The target was a bacterial GCN5-like N-acetyltransferase.

Target sequence: MFKMHQAGEADAEAVASLFEELIGEIIERAGGTTAAAFELGESAKLCGRLLASGSYRVWLAVAEEGGEPAGFLSVHDSASLYAGGAFGIIQELYVRPAYRSHGLGRQLIEVAAAYAAAVGWKRLEVCTPPLPAFDRSLEFYKREGFEVTGGRKMKRMIQHQDL

Starting nanobody (VHH), numbered sequentially along the chain: EVQLVESGGGLVQPGGSLTLSCAASGSISIFKPKAWYRQAPGKKRELVAGILVFDVLVYADSVKGRFTISRDNAKNSVYLQMNSLRAEDTAVYYCAVNRVMREVISHWGQGTLVTVSS

Computed backbone of the complex, before any changes:
């Protein structure tokens, strides 16, 4: 059904396109503008730089029939005393509507978990999109073995013109 | 019990190539060679390349584009093709096997030394 691989710079346009679909879905269902760092037309270049940096690891899933992108999971490493050292953060997980209910989201999570074990990450963390609009995502992560830890993700924009 | 035999290490000049191989003996149903790690003196062992679930290949950023992991299921072997070698690739390379269904490294070979030097 699907073939998955670690994305390289050549995959940047495909990953960026899936990311823009994800953001569009979040805005449509939860309202507002949630991607303050997001700019139209710049996602592919940024994605290419992130993939080249080694800090942003992506698994891209492609449908075996027709070869079109079906979904992706991105992860980056982090560290904290709280997590007991190194751990991974799932930054995006998206499966296109046409390919949902085929277990692809679970498969992408399993790849990320296998990678985490191979590199010695203590755990994986993820934040859901806004609730209650994305309660299905919360239930999905619970079924995949994630636990709610509490807290809310907060942001503060930083201006860097003075560097 | 499983035994892992790494081979293919040696002395090579910068820009050169080597192929490492690892064969596992014992029950294939429990343990499969799936990854290469390396350890330079005084440093922690690090993942170089691996074959994850669903045959997803992963590489350390420092070797991406230069190294290729592959396997031969009939021989229960895993290989690491190393091209464009650099001095910083000098290390003891270890084959690793994990238990099927757990994805936890359970056994290491004794290692094969790769030295990249003029």
């Amino acid at each position: 059904m699907f073939k998955m691989h670690q994305a390289g710079e050549a995959d940047a346009e495909a990953v960026a396109s899936l990311f823009e679909e994800l953001i569009g879905e979040i805005i449509e269902r939860a309202g507002g503008t949630t991607a303050a760092a997001f700019e139209l037309g710049e996602s592919a270049k940024l994605c290419g730089r992130l993939l080249a940096s080694g800090s942003y690891r992506v698994w891209l899933a492609v449908a075996e029939e027709g070869g079109e992108p079906a979904g992706f999971l991105s992860v980056h490493d982090s560290a904290s005393l709280y997590a007991g050292g190194a751990f991974g953060i799932i930054q995006e997980l998206y499966v296109r509507p046409a390919y949902r209910s085929h277990g692809l989201g679970r498969q992408l999570i399993e790849v990320a978990a296998a990678y985490a074990a191979a590199v010695g990450w203590k755990r994986l963390e993820v934040c859901t999109p806004p609730l209650p609009a994305f309660d299905r995502s919360l239930e999905f992560y619970k079924r995949e073995g994630f636990e709610v830890t509490g807290g809310r993700k907060m942001k503060r924009m930083i201006q860097h013109q003075d560097l | 019990e499983v035994q892992l035999v790494e081979s293919g290490g040696g002395l090579v000049q910068p820009g050169g190539s080597l192929t490492l191989s690892c064969a596992a003996s014992g029950s294939i149903s429990i343990f499969k060679p799936k990854a290469w790690y390396r350890q330079a003196p005084g440093k922690k062992r690090e993942l170089v390349a691996g074959i994850l679930v669903f045959d997803v290949l992963v590489y350390a950023d420092s070797v991406k584009g230069r190294f290729t992991i592959s396997r031969d299921n009939a021989k229960n072997s895993v290989y690491l093709q190393m091209n464009s070698l650099r001095a910083e690739d000098t290390a003891v390379y270890y084959c690793a096997v994990n238990r099927v269904m757990r994805e936890v490294i359970s056994h290491w070979g004794q290692g094969t030394l790769v030295t990249v030097s003029s």

The structures and binding effects described here may be plausible, but all are predictions rather than measurements.

## Mutant 1: Leu57 to Gln

Changing the binder's Leu57 to Gln, in CDR2, gave a mutant that underperformed the starting design by a wide margin in silico. Leucine had only grazed target Gln6, yet with glutamine the nanobody could not be placed reliably on the target. So faint a contact did not explain so large a loss. The starting design remained the incumbent, the best design so far.

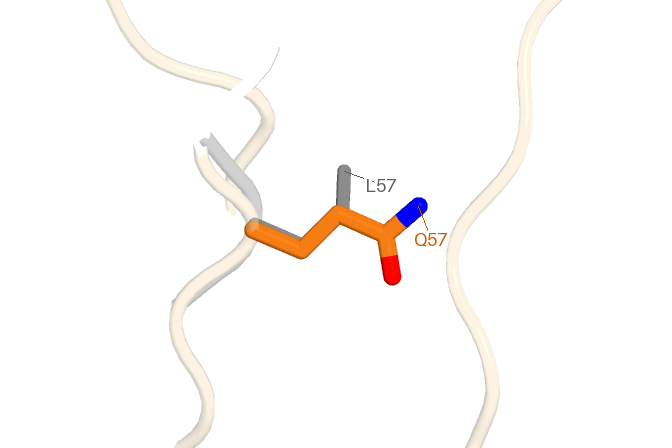
Binder Leu57 to Gln, with the old side chain gray and the new one orange; target residues, blue in close-ups, are too distant to appear here. In every panel, a dashed line is a polar contact in that particular model; the discussion ignores those that don't recur across predictions.

## Mutant 2: Ser106 to Phe

Ser106 to Phe, in CDR3, outperformed the incumbent in silico. Neither side chain made a consistent contact with the target, so the interface offered no direct explanation. An effect on the shape of the loop was possible, though unproven. Phe106 was carried forward.

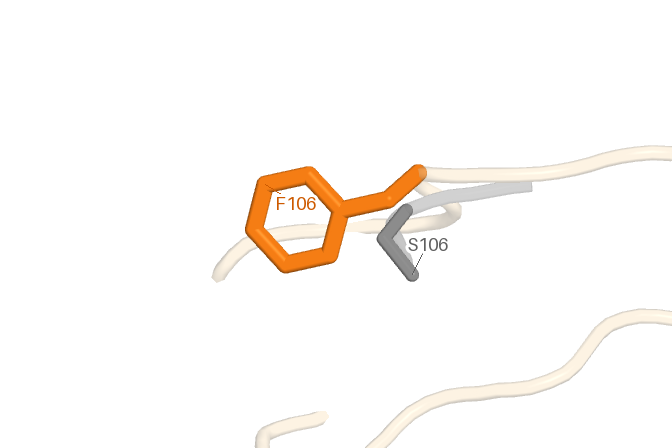
Binder Ser106 to Phe, with no target residue near enough to be shown.

## Mutant 3: Val58 to Gln

With Val58 changed to Gln in CDR2, the nanobody heavily underperformed in silico, and the edit was dropped. Valine had rested against Tyr115 on a target helix, whereas the mutant had no dependable binding mode. A longer, polar side chain was probably a poor substitute for a compact hydrophobic one beside that ring.

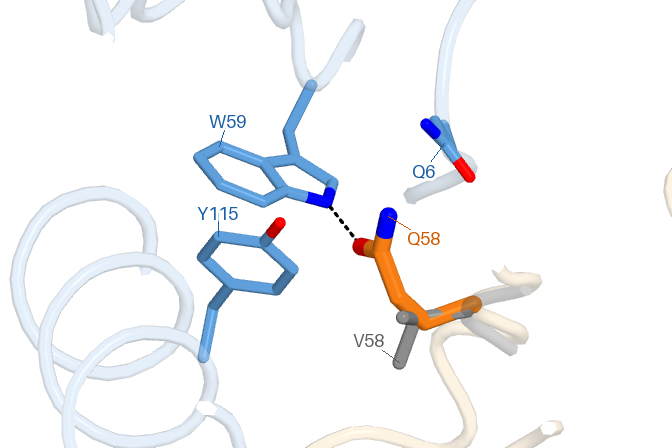
Binder Val58 to Gln, shown with target Gln6, Trp59 and Tyr115.

## Mutant 4: Val53 to Trp

The CDR2 edit Val53 to Trp also underperformed the incumbent severely in silico. Valine had fitted against Glu110, Val111 and Ala114 on the target helix, and no convincing complex emerged with tryptophan. The likeliest reading was that the indole ring needed more room than this spot allowed. Val53 stayed.

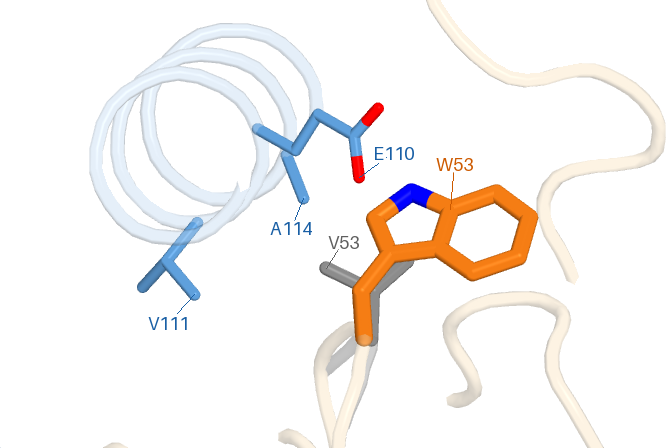
Binder Val53 to Trp beside target Glu110, Val111 and Ala114.

## Mutant 5: Tyr59 to Leu

In silico, Tyr59 to Leu in CDR2 greatly underperformed, leaving the incumbent in place. Both residues made only glancing contact with target Gln6 and Arg57. Tyr59 had formed a backbone hydrogen bond to target Gln6 in the starting design, but that was already absent from the incumbent. The contacts therefore left the loss unexplained.

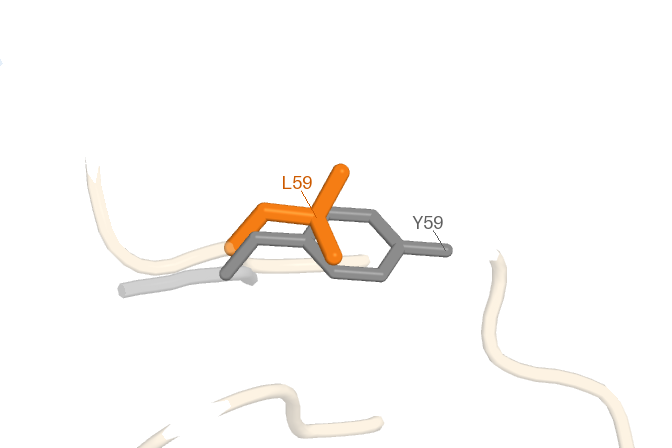
Binder Tyr59 to Leu, with no target residue within drawing range.

## Mutant 6: Leu52 to Phe

Replacing Leu52 with Phe in CDR2 produced a mutant that underperformed in silico and was not kept. Leucine had lain against target Ala114 and Tyr115. Phenylalanine retained both and reached Ala118, while binder Tyr59 regained its backbone hydrogen bond to target Gln6. However, binder Val53 lost contact with target Ala114. The larger ring may have shifted the loop into a poorer overall fit despite the added contacts.

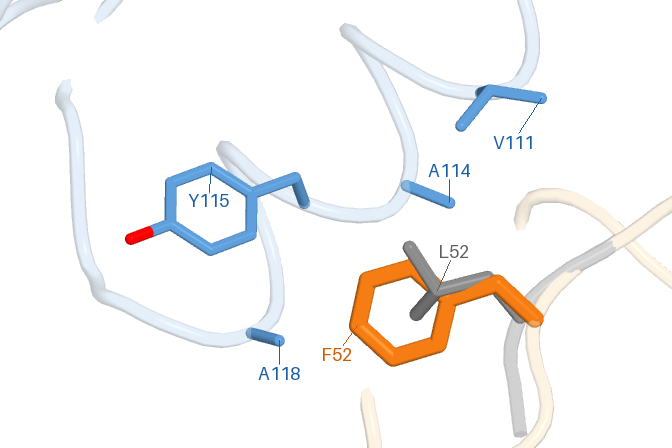
Binder Leu52 to Phe among target Val111, Ala114, Tyr115 and Ala118.

## Mutant 7: Val58 to Phe

Val58 to Phe underperformed the incumbent by a long way in silico. Where valine had leaned on target Tyr115, phenylalanine also met Gln6 and Arg57. Since both glutamine and phenylalanine fared badly, hydrophobicity alone seemed insufficient: this CDR2 position probably needed valine's small, branched shape. Valine was retained.

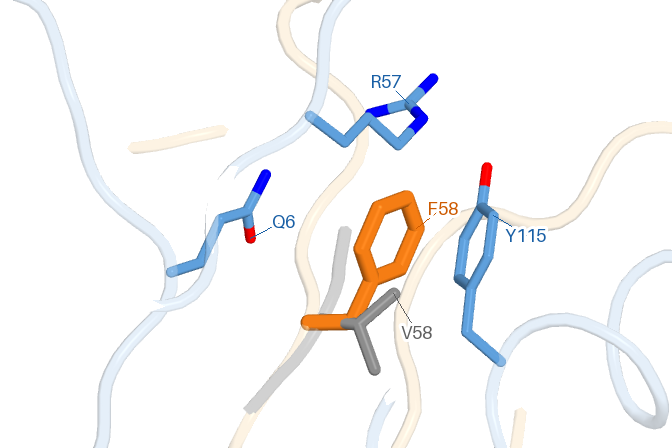
Binder Val58 to Phe with target Gln6, Arg57 and Tyr115.

## Mutant 8: Phe54 to Ile

The mutant carrying Phe54 to Ile, in CDR2, sharply underperformed in silico and was set aside. The phenyl ring had bridged Met4 on a target strand and Gln107 and Glu110 on the helix. With isoleucine, the binding orientation became uncertain. Although hydrophobic, isoleucine presumably lacked the reach and flat face to span that patch.

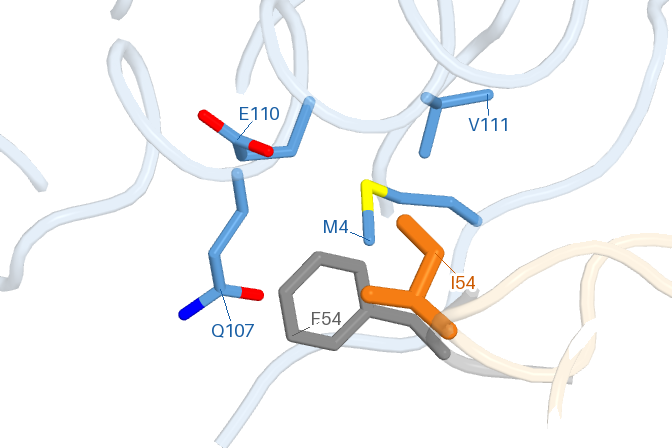
Binder Phe54 to Ile, with the mutant overlaid on the earlier design's pose near target Met4, Gln107, Glu110 and Val111.

## Mutant 9: Pro33 to Asn

In CDR1, Pro33 to Asn outperformed the incumbent in silico. Proline had made no persistent target contact, but asparagine sat against target Ala114 and hydrogen-bonded to its backbone. Alanine's small side chain leaves the helix backbone relatively accessible, and asparagine offers a hydrogen-bond donor that proline lacks. That plausibly accounted for the gain, although removing proline might also have relaxed the loop. The new incumbent carried Asn33 and Phe106.

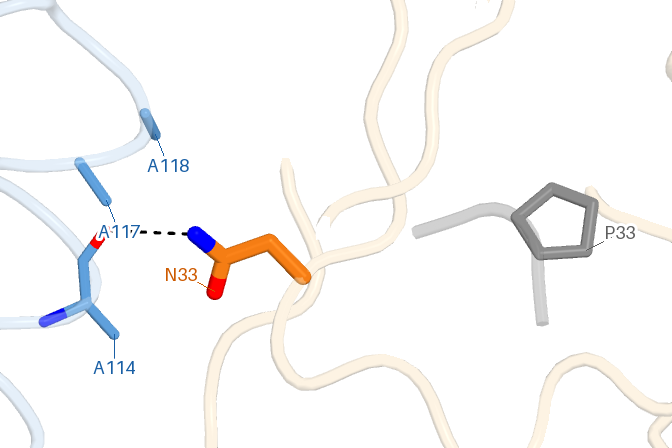
Binder Pro33 to Asn, with the old binder overlaid on the new pose beside target Ala114, Ala117 and Ala118.

## Mutant 10: Val53 to Asn

Val53 to Asn underperformed this new incumbent in silico and was discarded. Valine's close fit against target Glu110, Val111 and Ala114 gave way to marginal contact, and binder Asn33 lost its hydrogen bond to the Ala114 backbone. Asparagine is similar in size to valine but polar. Together with the tryptophan result, this suggested a preference for a side chain both small and nonpolar.

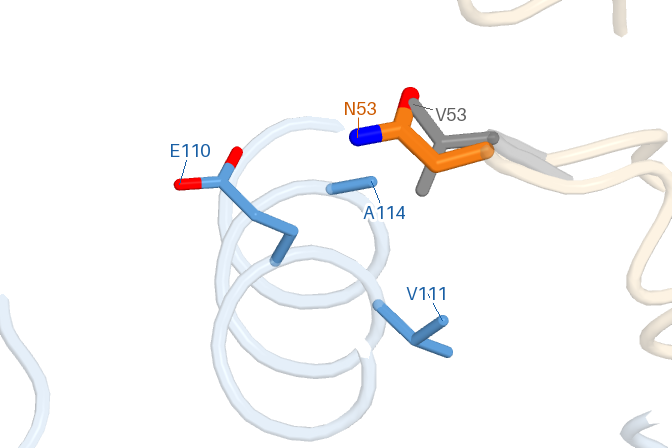
Binder Val53 to Asn next to target Glu110, Val111 and Ala114.

## Mutant 11: Leu57 to Lys

Leu57 to Lys roughly matched the incumbent in silico, so leucine stayed. Lysine skimmed target Gln6 just as leucine had, and a new contact between binder Val58 and that glutamine brought no clear benefit. This CDR2 position apparently lay far enough from the core of the interface to tolerate a charge, which made the earlier result for Leu57 to Gln hard to blame on polarity alone.

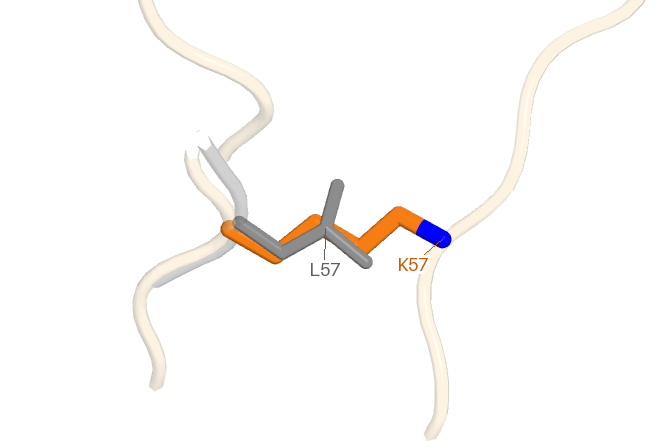
Binder Leu57 to Lys, with no target residue close enough to appear.

## Mutant 12: Phe54 to Gly

Cutting Phe54 to Gly left the nanobody underperforming drastically in silico. In the incumbent, the ring covered target Met4, Gln107, Glu110 and Val111. Glycine held no stable contact, and neighbouring binder Val53 also came away from target Ala114. As with isoleucine, the result pointed to the aromatic ring as an anchor for CDR2, and Phe54 was kept.

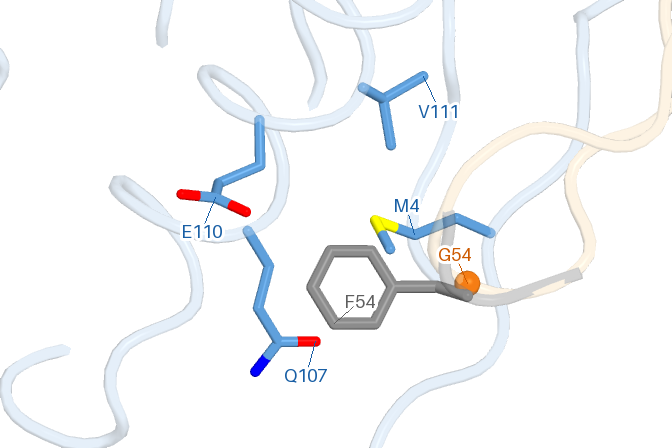
Binder Phe54 to Gly, shown with target Met4, Gln107, Glu110 and Val111.

## Mutant 13: Asn98 to Trp

The CDR3 edit Asn98 to Trp outperformed the incumbent in silico. Asparagine had merely brushed target Ala117, whereas tryptophan lay against Ala118 and hydrogen-bonded to the Ala114 backbone. An indole can suit an alanine-rich helix because it combines a broad nonpolar face with an NH donor. More of CDR3 engaged too, with binder Val100 meeting target Ala113 and binder Phe106 meeting target Ala117.

In exchange, binder Asn33 lost its hydrogen bond to target Ala114, and binder Leu47 and Val53 lost contact with target Val119 and Ala114, respectively. The better seating of CDR3 seemed to outweigh those losses. Trp98 joined Asn33 and Phe106 in the incumbent.

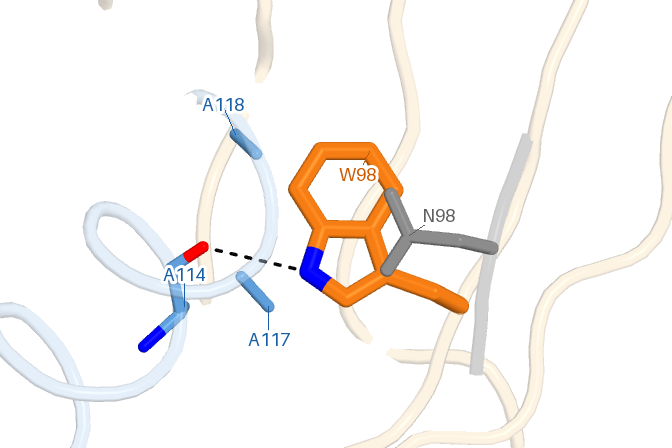
Binder Asn98 to Trp alongside target Ala114, Ala117 and Ala118.

## Mutant 14: Leu57 to Thr

Changing Leu57 to Thr made little difference in silico, and the incumbent stood. Threonine, like leucine, scarcely reached target Gln6. Both lysine and threonine were thus tolerated here. Glutamine had been tested on the starting design, so the background may have mattered, but the contacts did not settle this.

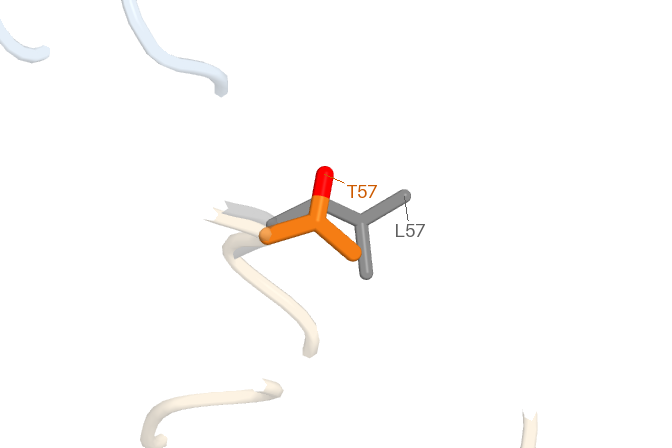
Binder Leu57 to Thr, with the target too distant to be drawn.

## Mutant 15: Phe106 to Trp

Phe106 to Trp performed about level with the incumbent in silico. Either CDR3 ring rested on target Ala117, and the larger one found no new partner. Phenylalanine probably already covered what that small side chain offered, and it was retained.

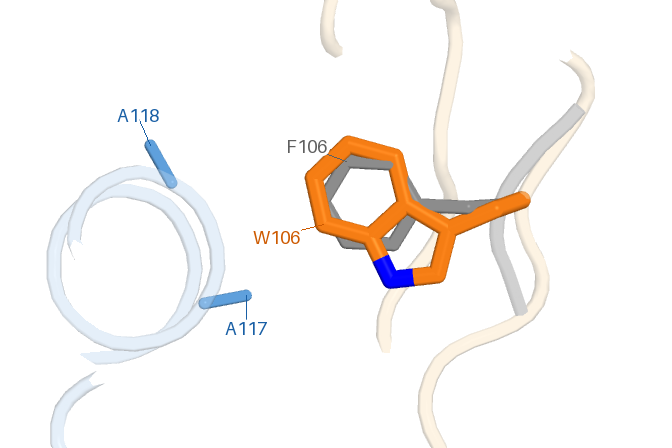
Binder Phe106 to Trp near target Ala117 and Ala118.

## The best design and what the predictions favored

Mutant 13 ranked best, combining Pro33 to Asn, Asn98 to Trp and Ser106 to Phe. It far outperformed the starting design in silico, and its interface was predicted with confidence.

Final sequence: EVQLVESGGGLVQPGGSLTLSCAASGSISIFKNKAWYRQAPGKKRELVAGILVFDVLVYADSVKGRFTISRDNAKNSVYLQMNSLRAEDTAVYYCAVWRVMREVIFHWGQGTLVTVSS

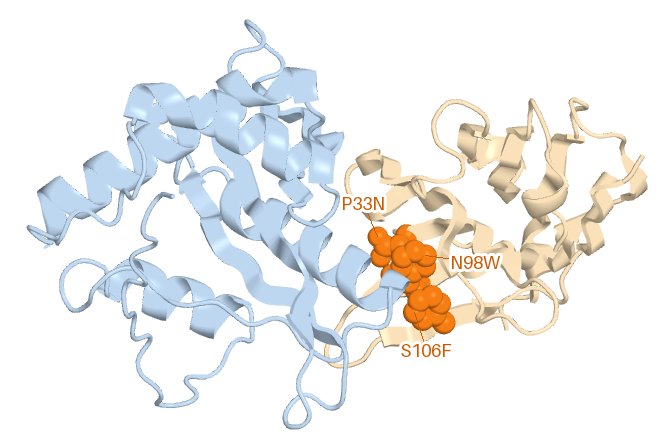
The whole final complex, with the target pale blue, the binder pale orange and the side chains that differ from the start as orange spheres.

The predictions favored a largely hydrophobic grip on the target helix from Gln107 to Ala118, extending to Met4 on a nearby strand. In the binder's CDR2, that meant an aromatic Phe54 across target Met4, Gln107 and Glu110, a small nonpolar Val53 against Glu110 and Val111, and an aliphatic Leu52 against Ala114 and Tyr115. Binder Val56 touched target Met4 and Val111, and framework Tyr37 hydrogen-bonded to the target's Ala118 backbone, though neither was varied.

Along the alanine-rich stretch, the predictions favored broad rings and a hydrogen-bond donor for the backbone of target Ala114. Binder Trp98 supplied both, supported by Val100 on target Ala113 and by Val104 and Phe106 on target Ala117. Tryptophan served about equally at binder position 106. Asn33 helped when introduced, but its value alongside Trp98 was not tested.

The binder edits to avoid were extra bulk at 52, 53 or 58, polar amides at 53 or 58, and removal of the ring at 54. Tyr59 to Leu and Leu57 to Gln were also strongly disfavored, although neither position made much contact with the target.